Student: The target is a putative membrane protein from Mycobacterium, possibly just one domain of it: MRDHFFGRHQARRLSRRFARVGVEIPSGRLREMLVGMPVSDDEMTSVSFALIAIRINHENRVAKVRRLQRRCRQALISVGLASSR

The starting binder is an antibody Fv: VH: EVQLVESGGGLVQPGGSLRLSCAASGYTFSNFIMNWVRQAPGKGLEWVGWIITAVGSTTYAADFKRRFTFSLDTSKSTAYLQMNSLRAEDTAVYYCAKLTISLDRKTFGMDVWGQGTLVTVSS VL: DIQMTQSPSSLSASVGDRVTITCSASQDISKLLNWYQQKPGKAPKVLIYFANRLQSGVPSRFSGSGSGTDFTLTISSLQPEDFATYYCQQLRSLPLTFGQGTKVEIK

Modelled complex:
Amino acid sequence: MRDHFFGRHQARRLSRRFARVGVEIPSGRLREMLVGMPVSDDEMTSVSFALIAIRINHENRVAKVRRLQRRCRQALISVGLASSR
Amino acid sequence: EVQLVESGGGLVQPGGSLRLSCAASGYTFSNFIMNWVRQAPGKGLEWVGWIITAVGSTTYAADFKRRFTFSLDTSKSTAYLQMNSLRAEDTAVYYCAKLTISLDRKTFGMDVWGQGTLVTVSS
Amino acid sequence: DIQMTQSPSSLSASVGDRVTITCSASQDISKLLNWYQQKPGKAPKVLIYFANRLQSGVPSRFSGSGSGTDFTLTISSLQPEDFATYYCQQLRSLPLTFGQGTKVEIK
């Protein structure tokens, strides 16, 4: 018996994440892929691009957080609240 | 009907600055990747970078990273390209292009382009 | 960076000719390759996506093939409106890169 409730929530979340990087794949189709239904070349290529764009966005966010952390550390050092390690 | 319209091109001296606009209409602005692509006179296409409109995340090709900045005004469905420290080799037509991948609509890649706006960097 | 090399840089052809343009990637790009047509004074227009799929509204005389590093655009019977410059583009990794272009001119 297939657990369609668990797969449905995951597929909807993934569909929204893909949409945020400009990749539109219906959540019903993503659910089919997640449970192992055959995937076309066009579908696999589209998913591959979506995953690339999501990874790039994540890396950009991490880099931005690291720059902010460096700026905050430098400000705290300048007012004597932290060491320059 | 989806449209992109660039504006803000013109003549500028080396070292100068210029801001280009890309106004989008007929489309939900927050659901694609906006690209900037340029073409020097008689030359090929060159990717400048992109902005992911839903989250504001930017990526630039290495040559532009410190001189060019992308931004958005979502209330106006408009993307901006701020160009600083302009050089003669920046002379080109600048396009904005929407990148969308949709299995339902069979839309893949840079499917909508603006008409382009000319930037001339000359003394 | 992934470099895209097109061949030939230009060609002259007559209406009705079969035209073949090639594009080579410096690294494996799978099928993440598009073909664009650009006419003078106009923005590029997507013809082929994912190496071999025809964009909606593009005439069936256009076709694409290839996967990995070597790709081909074919125009089976050249028409007057097909005289333009053609570009390939990889979407496998950033920066996105285009081939240098192939100009198809009337003989």
């Amino acid at each position: 018996m297939r657990d369609h409730f668990f797969g449905r929530h995951q597929a909807r979340r993934l569909s929204r994440r893909f949409a945020r990087v400009g990749v539109e794949i219906p959540s019903g189709r993503l659910r089919e892929m997640l449970v192992g239904m055959p995937v076309s070349d066009d579908e696999m290529t589209s998913v591959s691009f979506a995953l690339i764009a999501i990874r790039i966005n994540h890396e950009n966010r991490v880099a931005k957080v690291r720059r902010l952390q460096r700026r905050c550390r430098q400000a705290l050092i300048s007012v004597g609240l932290a060491s320059s390690r | 009907e989806v449209q992109l319209v660039e504006s803000g091109g013109g003549l500028v001296q080396p070292g100068g600055s210029l801001r280009l606009s890309c106004a989008a209409s007929g489309y939900t602005f927050s659901n694609f990747i906006m690209n900037w692509v340029r073409q020097a006179p008689g030359k090929g296409l060159e990717w400048v970078g992109w902005i992911i409109t839903a989250v504001g995340s930017t990526t630039y090709a290495a040559d532009f990273k410190r001189r060019f900045t992308f931004s958005l005004d979502t209330s106006k469905s408009t993307a901006y390209l701020q160009m600083n420290s302009l050089r003669a080799e920046d002379t080109a037509v600048y396009y904005c292009a929407k990148l969308t991948i949709s299995l339902d609509r069979k839309t893949f890649g840079m499917d909508v382009w603006g008409q382009g706006t000319l930037v001339t960097v000359s003394s | 960076d992934i470099q895209m090399t097109q061949s030939p840089s230009s060609l002259s052809a007559s209406v009705g000719d079969r035209v073949t343009i090639t594009c080579s990637a410096s690294q494996d790009i799978s099928k993440l390759l598009n073909w664009y047509q650009q006419k003078p004074g106009k923005a590029p227009k997507v013809l082929i996506y994912f190496a071999n799929r025809l964009q909606s509204g593009v005439p069936s005389r256009f076709s694409g093939s290839g996967s990995g590093t070597d790709f081909t655009l074919t125009i089976s019977s050249l028409q007057p409106e097909d005289f333009a410059t053609y570009y390939c583009q990889q979407l496998r990794s950033l920066p996105l890169t285009f081939g240098q272009g192939t100009k198809v001119e009337i003989k």

Where do they meet?

Tutor: On the target's Arg20 to Pro26, mostly loop, and a helical stretch from Asp41 to Asn60. Heavy CDR-H3 runs along the loop, CDR-H2 reaches Asn57 and Asn60, and both chains surround Phe49. Numbering is sequential along each chain, without an antibody scheme. All structures and binding effects here are a model's predictions, presumably reasonable guesses, and none is measured.

Student: Which way does predicted binding move with heavy N31S and light R92T together?

Tutor: Upward, and this mutant becomes the parent sequence. Heavy Asn31 in CDR-H1 grazes the target's Ala19, Gly22 and Glu24, while serine grazes only the first two. Light position 92 in CDR-L3 brushes the target's Ile52 either way. These faint contacts don't explain the gain, and neither change can take the credit alone.

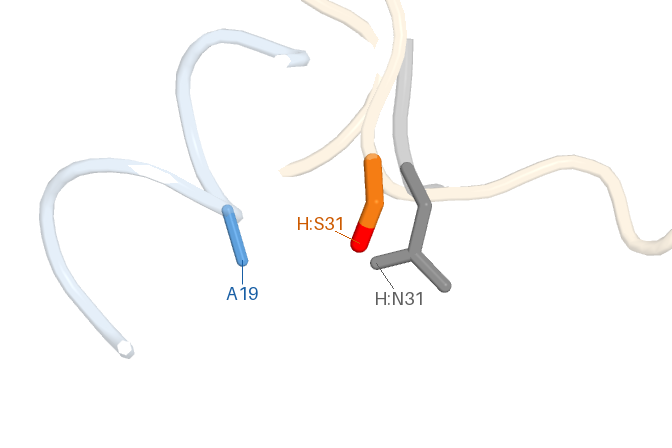
Heavy N31S near Ala19, with the old side chain gray, the new one orange and the target blue. Only one of the repeated predictions is pictured each time, with dashes for its possible hydrogen bonds; a bond that most other predictions lack is treated as absent in the text.

Student: How does heavy I33V compare with the parent sequence in predicted affinity?

Tutor: It falls far short. Heavy Ile33 in CDR-H1 rests against the target's Val21 and Phe49, and with valine the model cannot place the antibody reliably. Valine is just one carbon smaller, so that extra reach may be needed to span the two hydrophobic side chains.

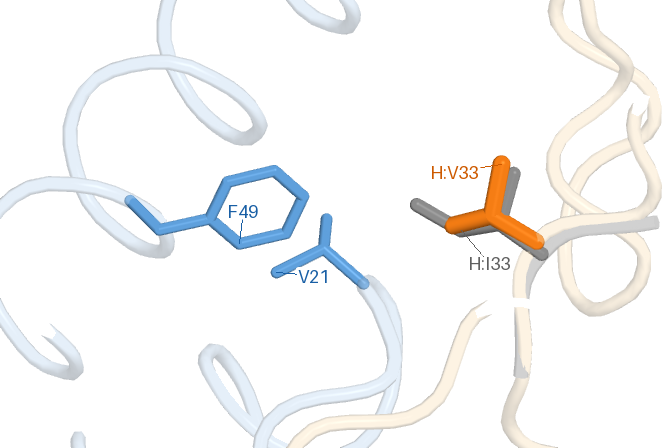
Heavy I33V with the target's Val21 and Phe49.

Student: What outcome would you anticipate from heavy S57D with light T92R?

Tutor: A predicted decline. Heavy Ser57 in CDR-H2 hydrogen-bonds to the target's Asn57 and Asn60, light Thr92 skims Ile52, and the mutant has no dependable binding arrangement. Aspartate adds charge and cannot donate a hydrogen bond as serine's hydroxyl does. That could be the cause, but this pair doesn't separate the changes.

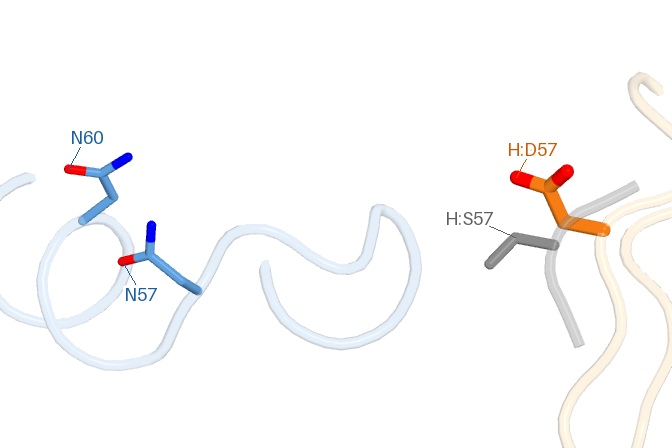
Heavy S57D with the target's Asn57 and Asn60.

Student: Does light L32G push the modelled affinity up or down?

Tutor: Neither, it seems, so the parent sequence stays. Light Leu32 in CDR-L1 lies against the target's Thr45 and Phe49, whereas glycine makes no lasting contact. Heavy Thr59 and Ile101 lose hydrogen bonds to Asn60 and Gly22, and light Phe50 leaves Ser46. Meanwhile heavy Phe108 settles against Thr45 and heavy Ser57 against Asn57, which may offset the losses.

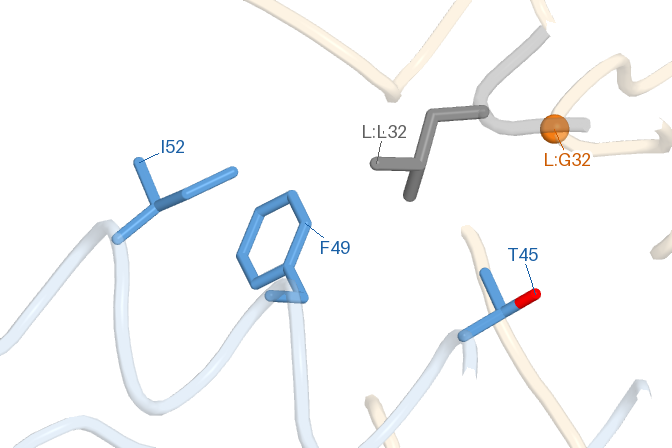
Light L32G with the target's Thr45, Phe49 and Ile52.

Student: Where does heavy S57Y take predicted binding?

Tutor: Sharply downward. The model no longer settles on a complex. Tyrosine has a hydroxyl too, but at the far end of a large ring, so it probably cannot reproduce serine's close hydrogen bonds to the target's Asn57 and Asn60.

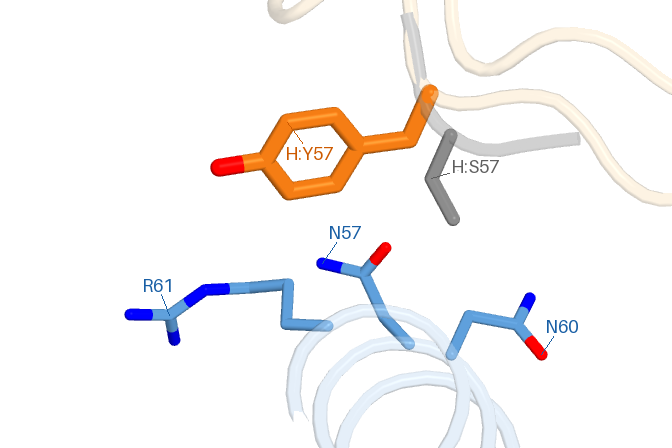
Heavy S57Y with the target's Asn57, Asn60 and Arg61.

Student: How does heavy I101L measure up to the parent sequence?

Tutor: Its predicted binding is weaker. Heavy Ile101 in CDR-H3 makes backbone-to-backbone hydrogen bonds with the target's Gly22 and Glu24, and nestles against Val23, Ser46 and Phe49. With leucine, the placement becomes uncertain. The two are the same size, but isoleucine branches nearer the backbone, which may suit both the cavity and an extended chain.

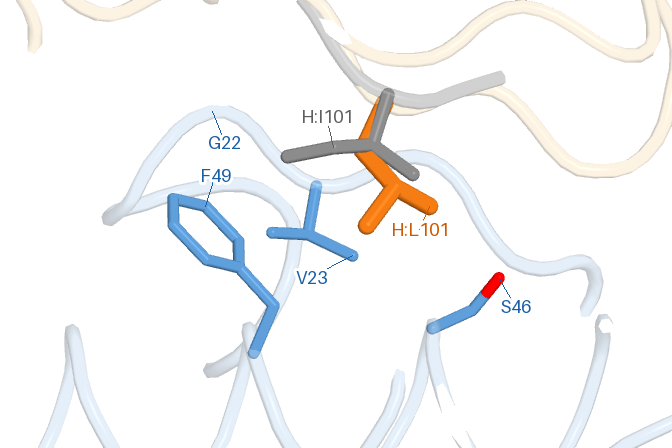
Heavy I101L with the target's Gly22, Val23, Ser46 and Phe49.

Student: What would you expect from heavy F108Y?

Tutor: A predicted improvement, giving a new parent sequence. Heavy Phe108 in CDR-H3 leans on the target's Phe49, while tyrosine only brushes Ser46. The contacts alone don't account for this. Perhaps the ring supports the CDR while its new hydroxyl suits the polar surroundings.

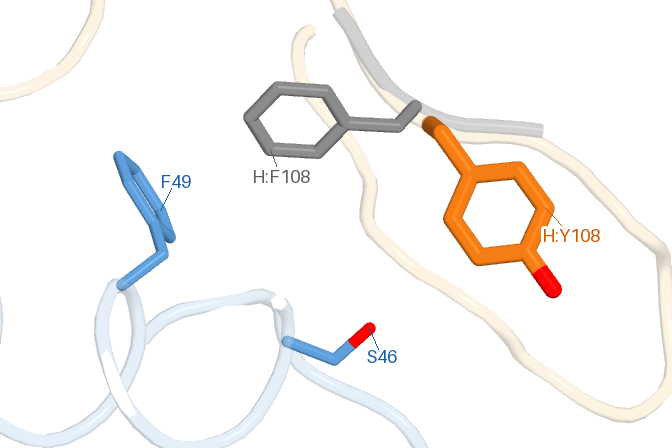
Heavy F108Y with the target's Ser46 and Phe49.

Student: Does light L91P raise or lower the computed affinity?

Tutor: It lowers it greatly. Light Leu91 in CDR-L3 is among the side chains enclosing the target's Phe49, and the proline mutant has no trustworthy fit. Proline has less reach and constrains the backbone, so it may both uncover Phe49 and distort the CDR.

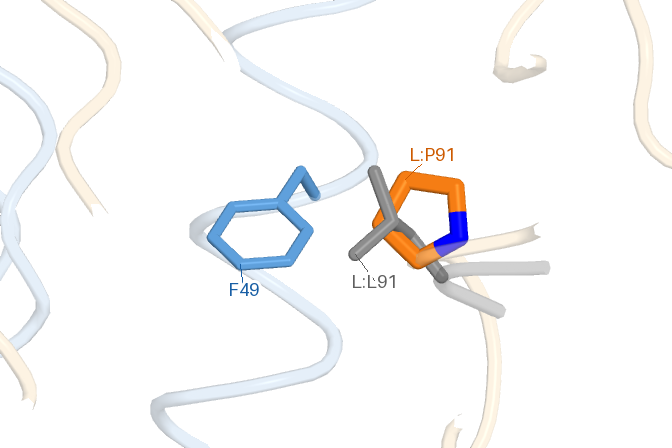
Light L91P with the target's Phe49.

Student: In which direction does heavy Y108L move predicted binding?

Tutor: Far downward. Heavy Tyr108 has only slight contact with the target's Ser46, yet leucine leaves the complex poorly defined. Since phenylalanine and tyrosine both support a complex, I infer that an aromatic ring matters here, possibly by bracing CDR-H3.

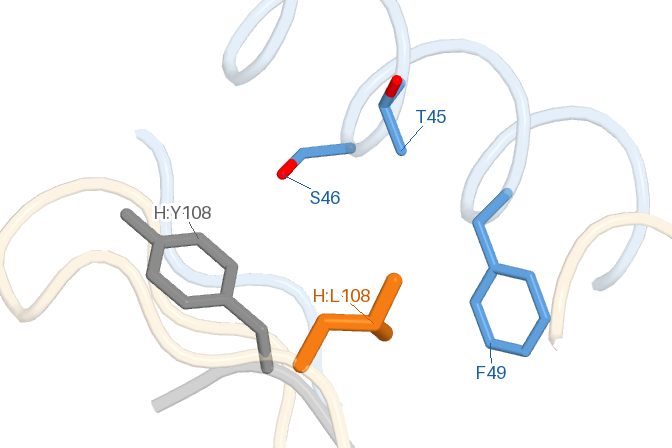
Heavy Y108L with the target's Thr45, Ser46 and Phe49.

Student: How does light L94H compare with the parent sequence?

Tutor: It is predicted to bind much less well. Light Leu94 in CDR-L3 makes a hydrophobic contact with the target's Ile56, and with histidine no convincing arrangement emerges. A flat, polar ring is probably a poor partner for that aliphatic patch.

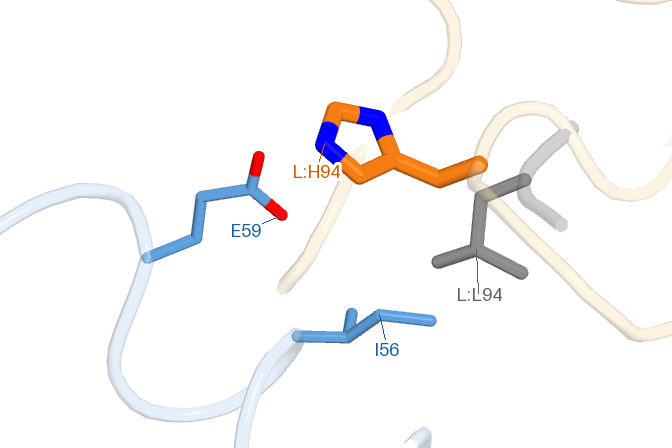
Light L94H with the target's Ile56 and Glu59.

Student: What do you anticipate for heavy S31D with heavy L99F?

Tutor: A steep predicted decline, with no reliable placement. In the parent sequence, heavy Ser31 skims the target's Ala19, Gly22 and Glu24, and heavy Leu99 in CDR-H3 presses on Phe49. Aspartate might repel Glu24, or phenylalanine might crowd Phe49. Either or both could be responsible.

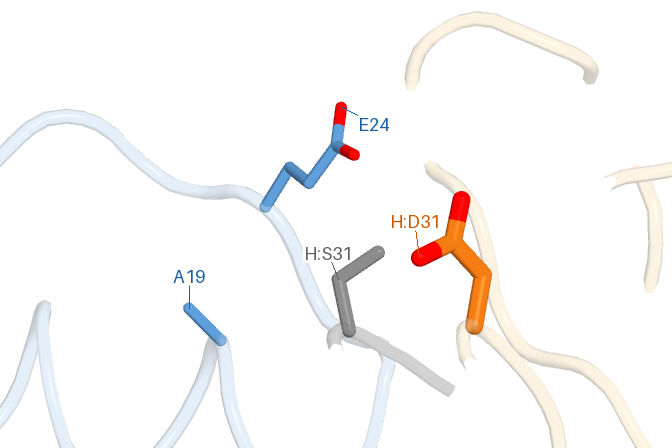
Heavy S31D with the target's Ala19 and Glu24.

Student: Does heavy G56R send modelled affinity up or down?

Tutor: Up, and the change is carried forward. Neither glycine nor arginine at this CDR-H2 position keeps contact with the target, but neighbouring heavy Val55 now rests against the target's Arg20. The benefit may be indirect, since replacing a flexible glycine could steady the CDR.

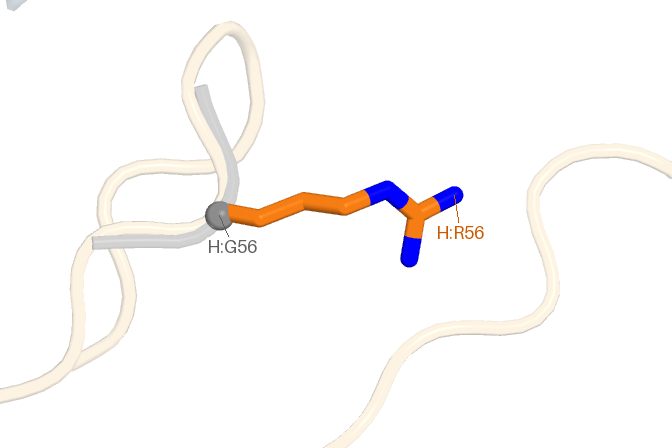
Heavy G56R, with no target residue close enough to be drawn.

Student: Which way does predicted binding go with heavy S57R?

Tutor: Steeply downward. Serine's hydrogen bonds to the target's Asn57 and Asn60 give way to an uncertain complex. Aspartate, tyrosine and arginine differ in charge but are all larger than serine, suggesting that this spot suits a small hydrogen-bonding group, although aspartate appears only alongside another change.

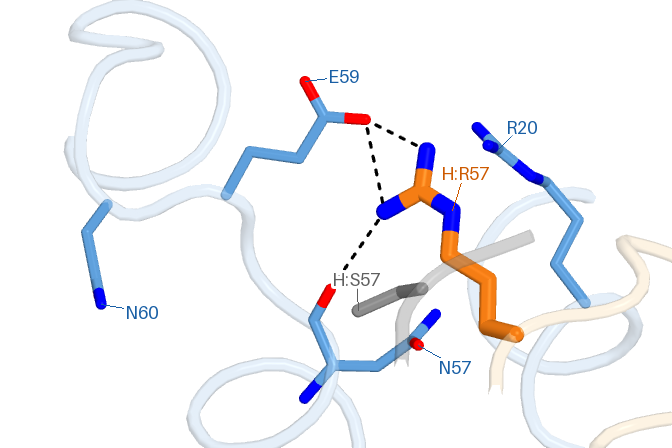
Heavy S57R with the target's Arg20, Asn57, Glu59 and Asn60.

Student: How does light T92R alone compare with the parent sequence?

Tutor: It matches it closely in predicted affinity, and threonine stays. Arginine lies more fully against the target's Ile52, to no evident benefit. That tolerance hints that the heavy changes drive the two earlier pairs, N31S for the gain and S57D for the loss, though the parent sequence now differs.

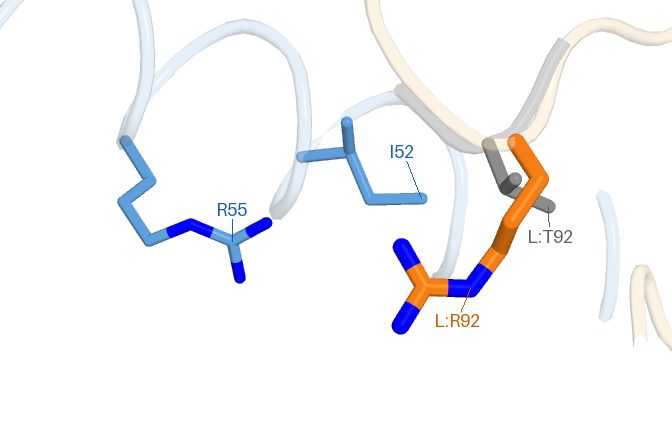
Light T92R with the target's Ile52 and Arg55.

Student: What would you expect of light Y49K?

Tutor: A large predicted decline. Light Tyr49, a framework residue, just grazes the target's Asp42, and lysine makes no lasting contact despite its complementary charge. So small a loss doesn't explain the drop. The ring may help position its CDR-L2 neighbours, Phe50 and Arg53, which both engage Asp42.

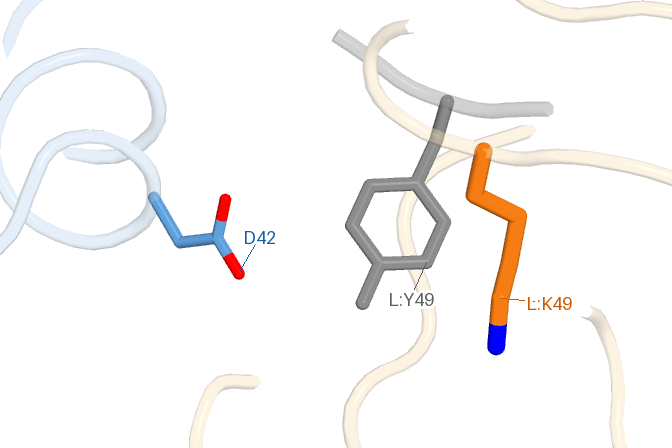
Light Y49K with the target's Asp42.

Student: Do heavy S31P and heavy S102R together raise or lower predicted affinity?

Tutor: They lower it greatly, and the model cannot dock the mutant with confidence. Heavy Ser31 only skims the target, whereas heavy Ser102 in CDR-H3 sits against the target's Glu24 and hydrogen-bonds to it. Arginine may be too long to replace that bond, or proline may bend CDR-H1. The pair can't tell us which.

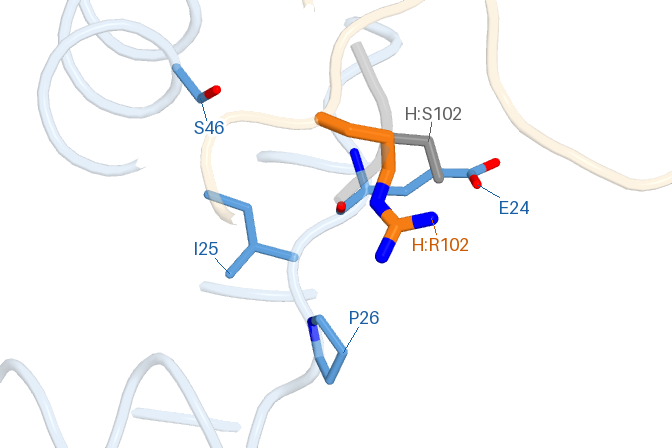
Heavy S102R, with the mutant laid onto the earlier design's pose, beside the target's Glu24, Ile25, Pro26 and Ser46.

Student: Where does predicted binding move with heavy T100K?

Tutor: Upward, so lysine is kept. Heavy Thr100 in CDR-H3 merely brushes the target's Gly22 and Glu24. Lysine lies along Glu24 and forms a salt bridge with it, which plausibly outweighs heavy Asp104 losing contact with Pro26. Its length and flexibility may let it reach the acid while heavy Ser102 keeps its hydrogen bond.

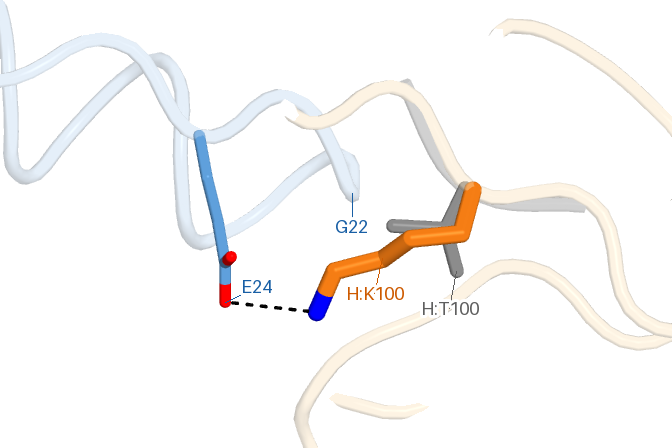
Heavy T100K with the target's Gly22 and Glu24.

Student: Which design is best overall?

Tutor: This one, carrying heavy N31S, G56R, T100K and F108Y, and light R92T. It is predicted to bind far better than the starting antibody, with a confidently modelled interface: VH: EVQLVESGGGLVQPGGSLRLSCAASGYTFSSFIMNWVRQAPGKGLEWVGWIITAVRSTTYAADFKRRFTFSLDTSKSTAYLQMNSLRAEDTAVYYCAKLKISLDRKTYGMDVWGQGTLVTVSS VL: DIQMTQSPSSLSASVGDRVTITCSASQDISKLLNWYQQKPGKAPKVLIYFANRLQSGVPSRFSGSGSGTDFTLTISSLQPEDFATYYCQQLTSLPLTFGQGTKVEIK

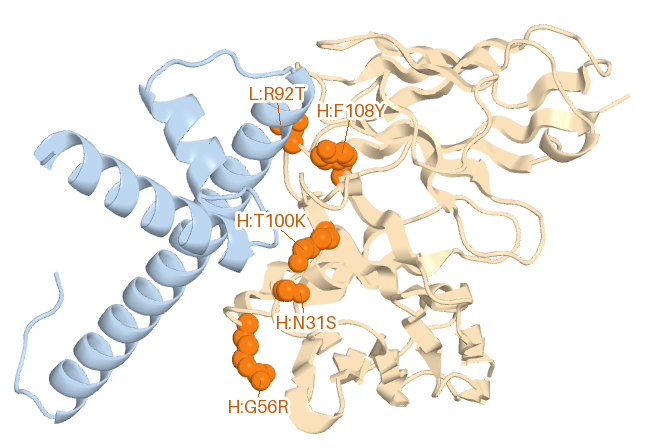
The whole final complex, with the target pale blue, the binder pale orange and side chains that differ from the start as orange spheres.

Student: So what does this target want from a binder?

Tutor: The predictions favor closely fitted hydrophobic side chains around the target's Val21, Phe49 and Ile56: isoleucine at heavy 33 and 101, and leucine at light 91 and 94. Heavy Trp50 and Leu99 also line Phe49. Aromatic rings are preferred at heavy 108, especially tyrosine, and at light 49, despite little direct contact.

Along the target's loop, they favor backbone pairing through heavy Ile101 and Leu103, with heavy Lys100 and Ser102 meeting Glu24. Small heavy Ser57 suits Asn57 and Asn60, helped at Asn60 by heavy Thr58 and Thr59. Light Lys31 and Arg53 supply salt bridges to Asp41 and Asp42. Arginine is preferred to glycine at heavy 56, while light 32 and 92 tolerate the changes tried.

The predictions argue against enlarging heavy 57, trimming or reshaping those two isoleucines, removing those two rings, and putting proline at light 91 or histidine at light 94. Positive charge near an acid is not enough by itself, and appears to pay where it can form a salt bridge without displacing a useful side chain.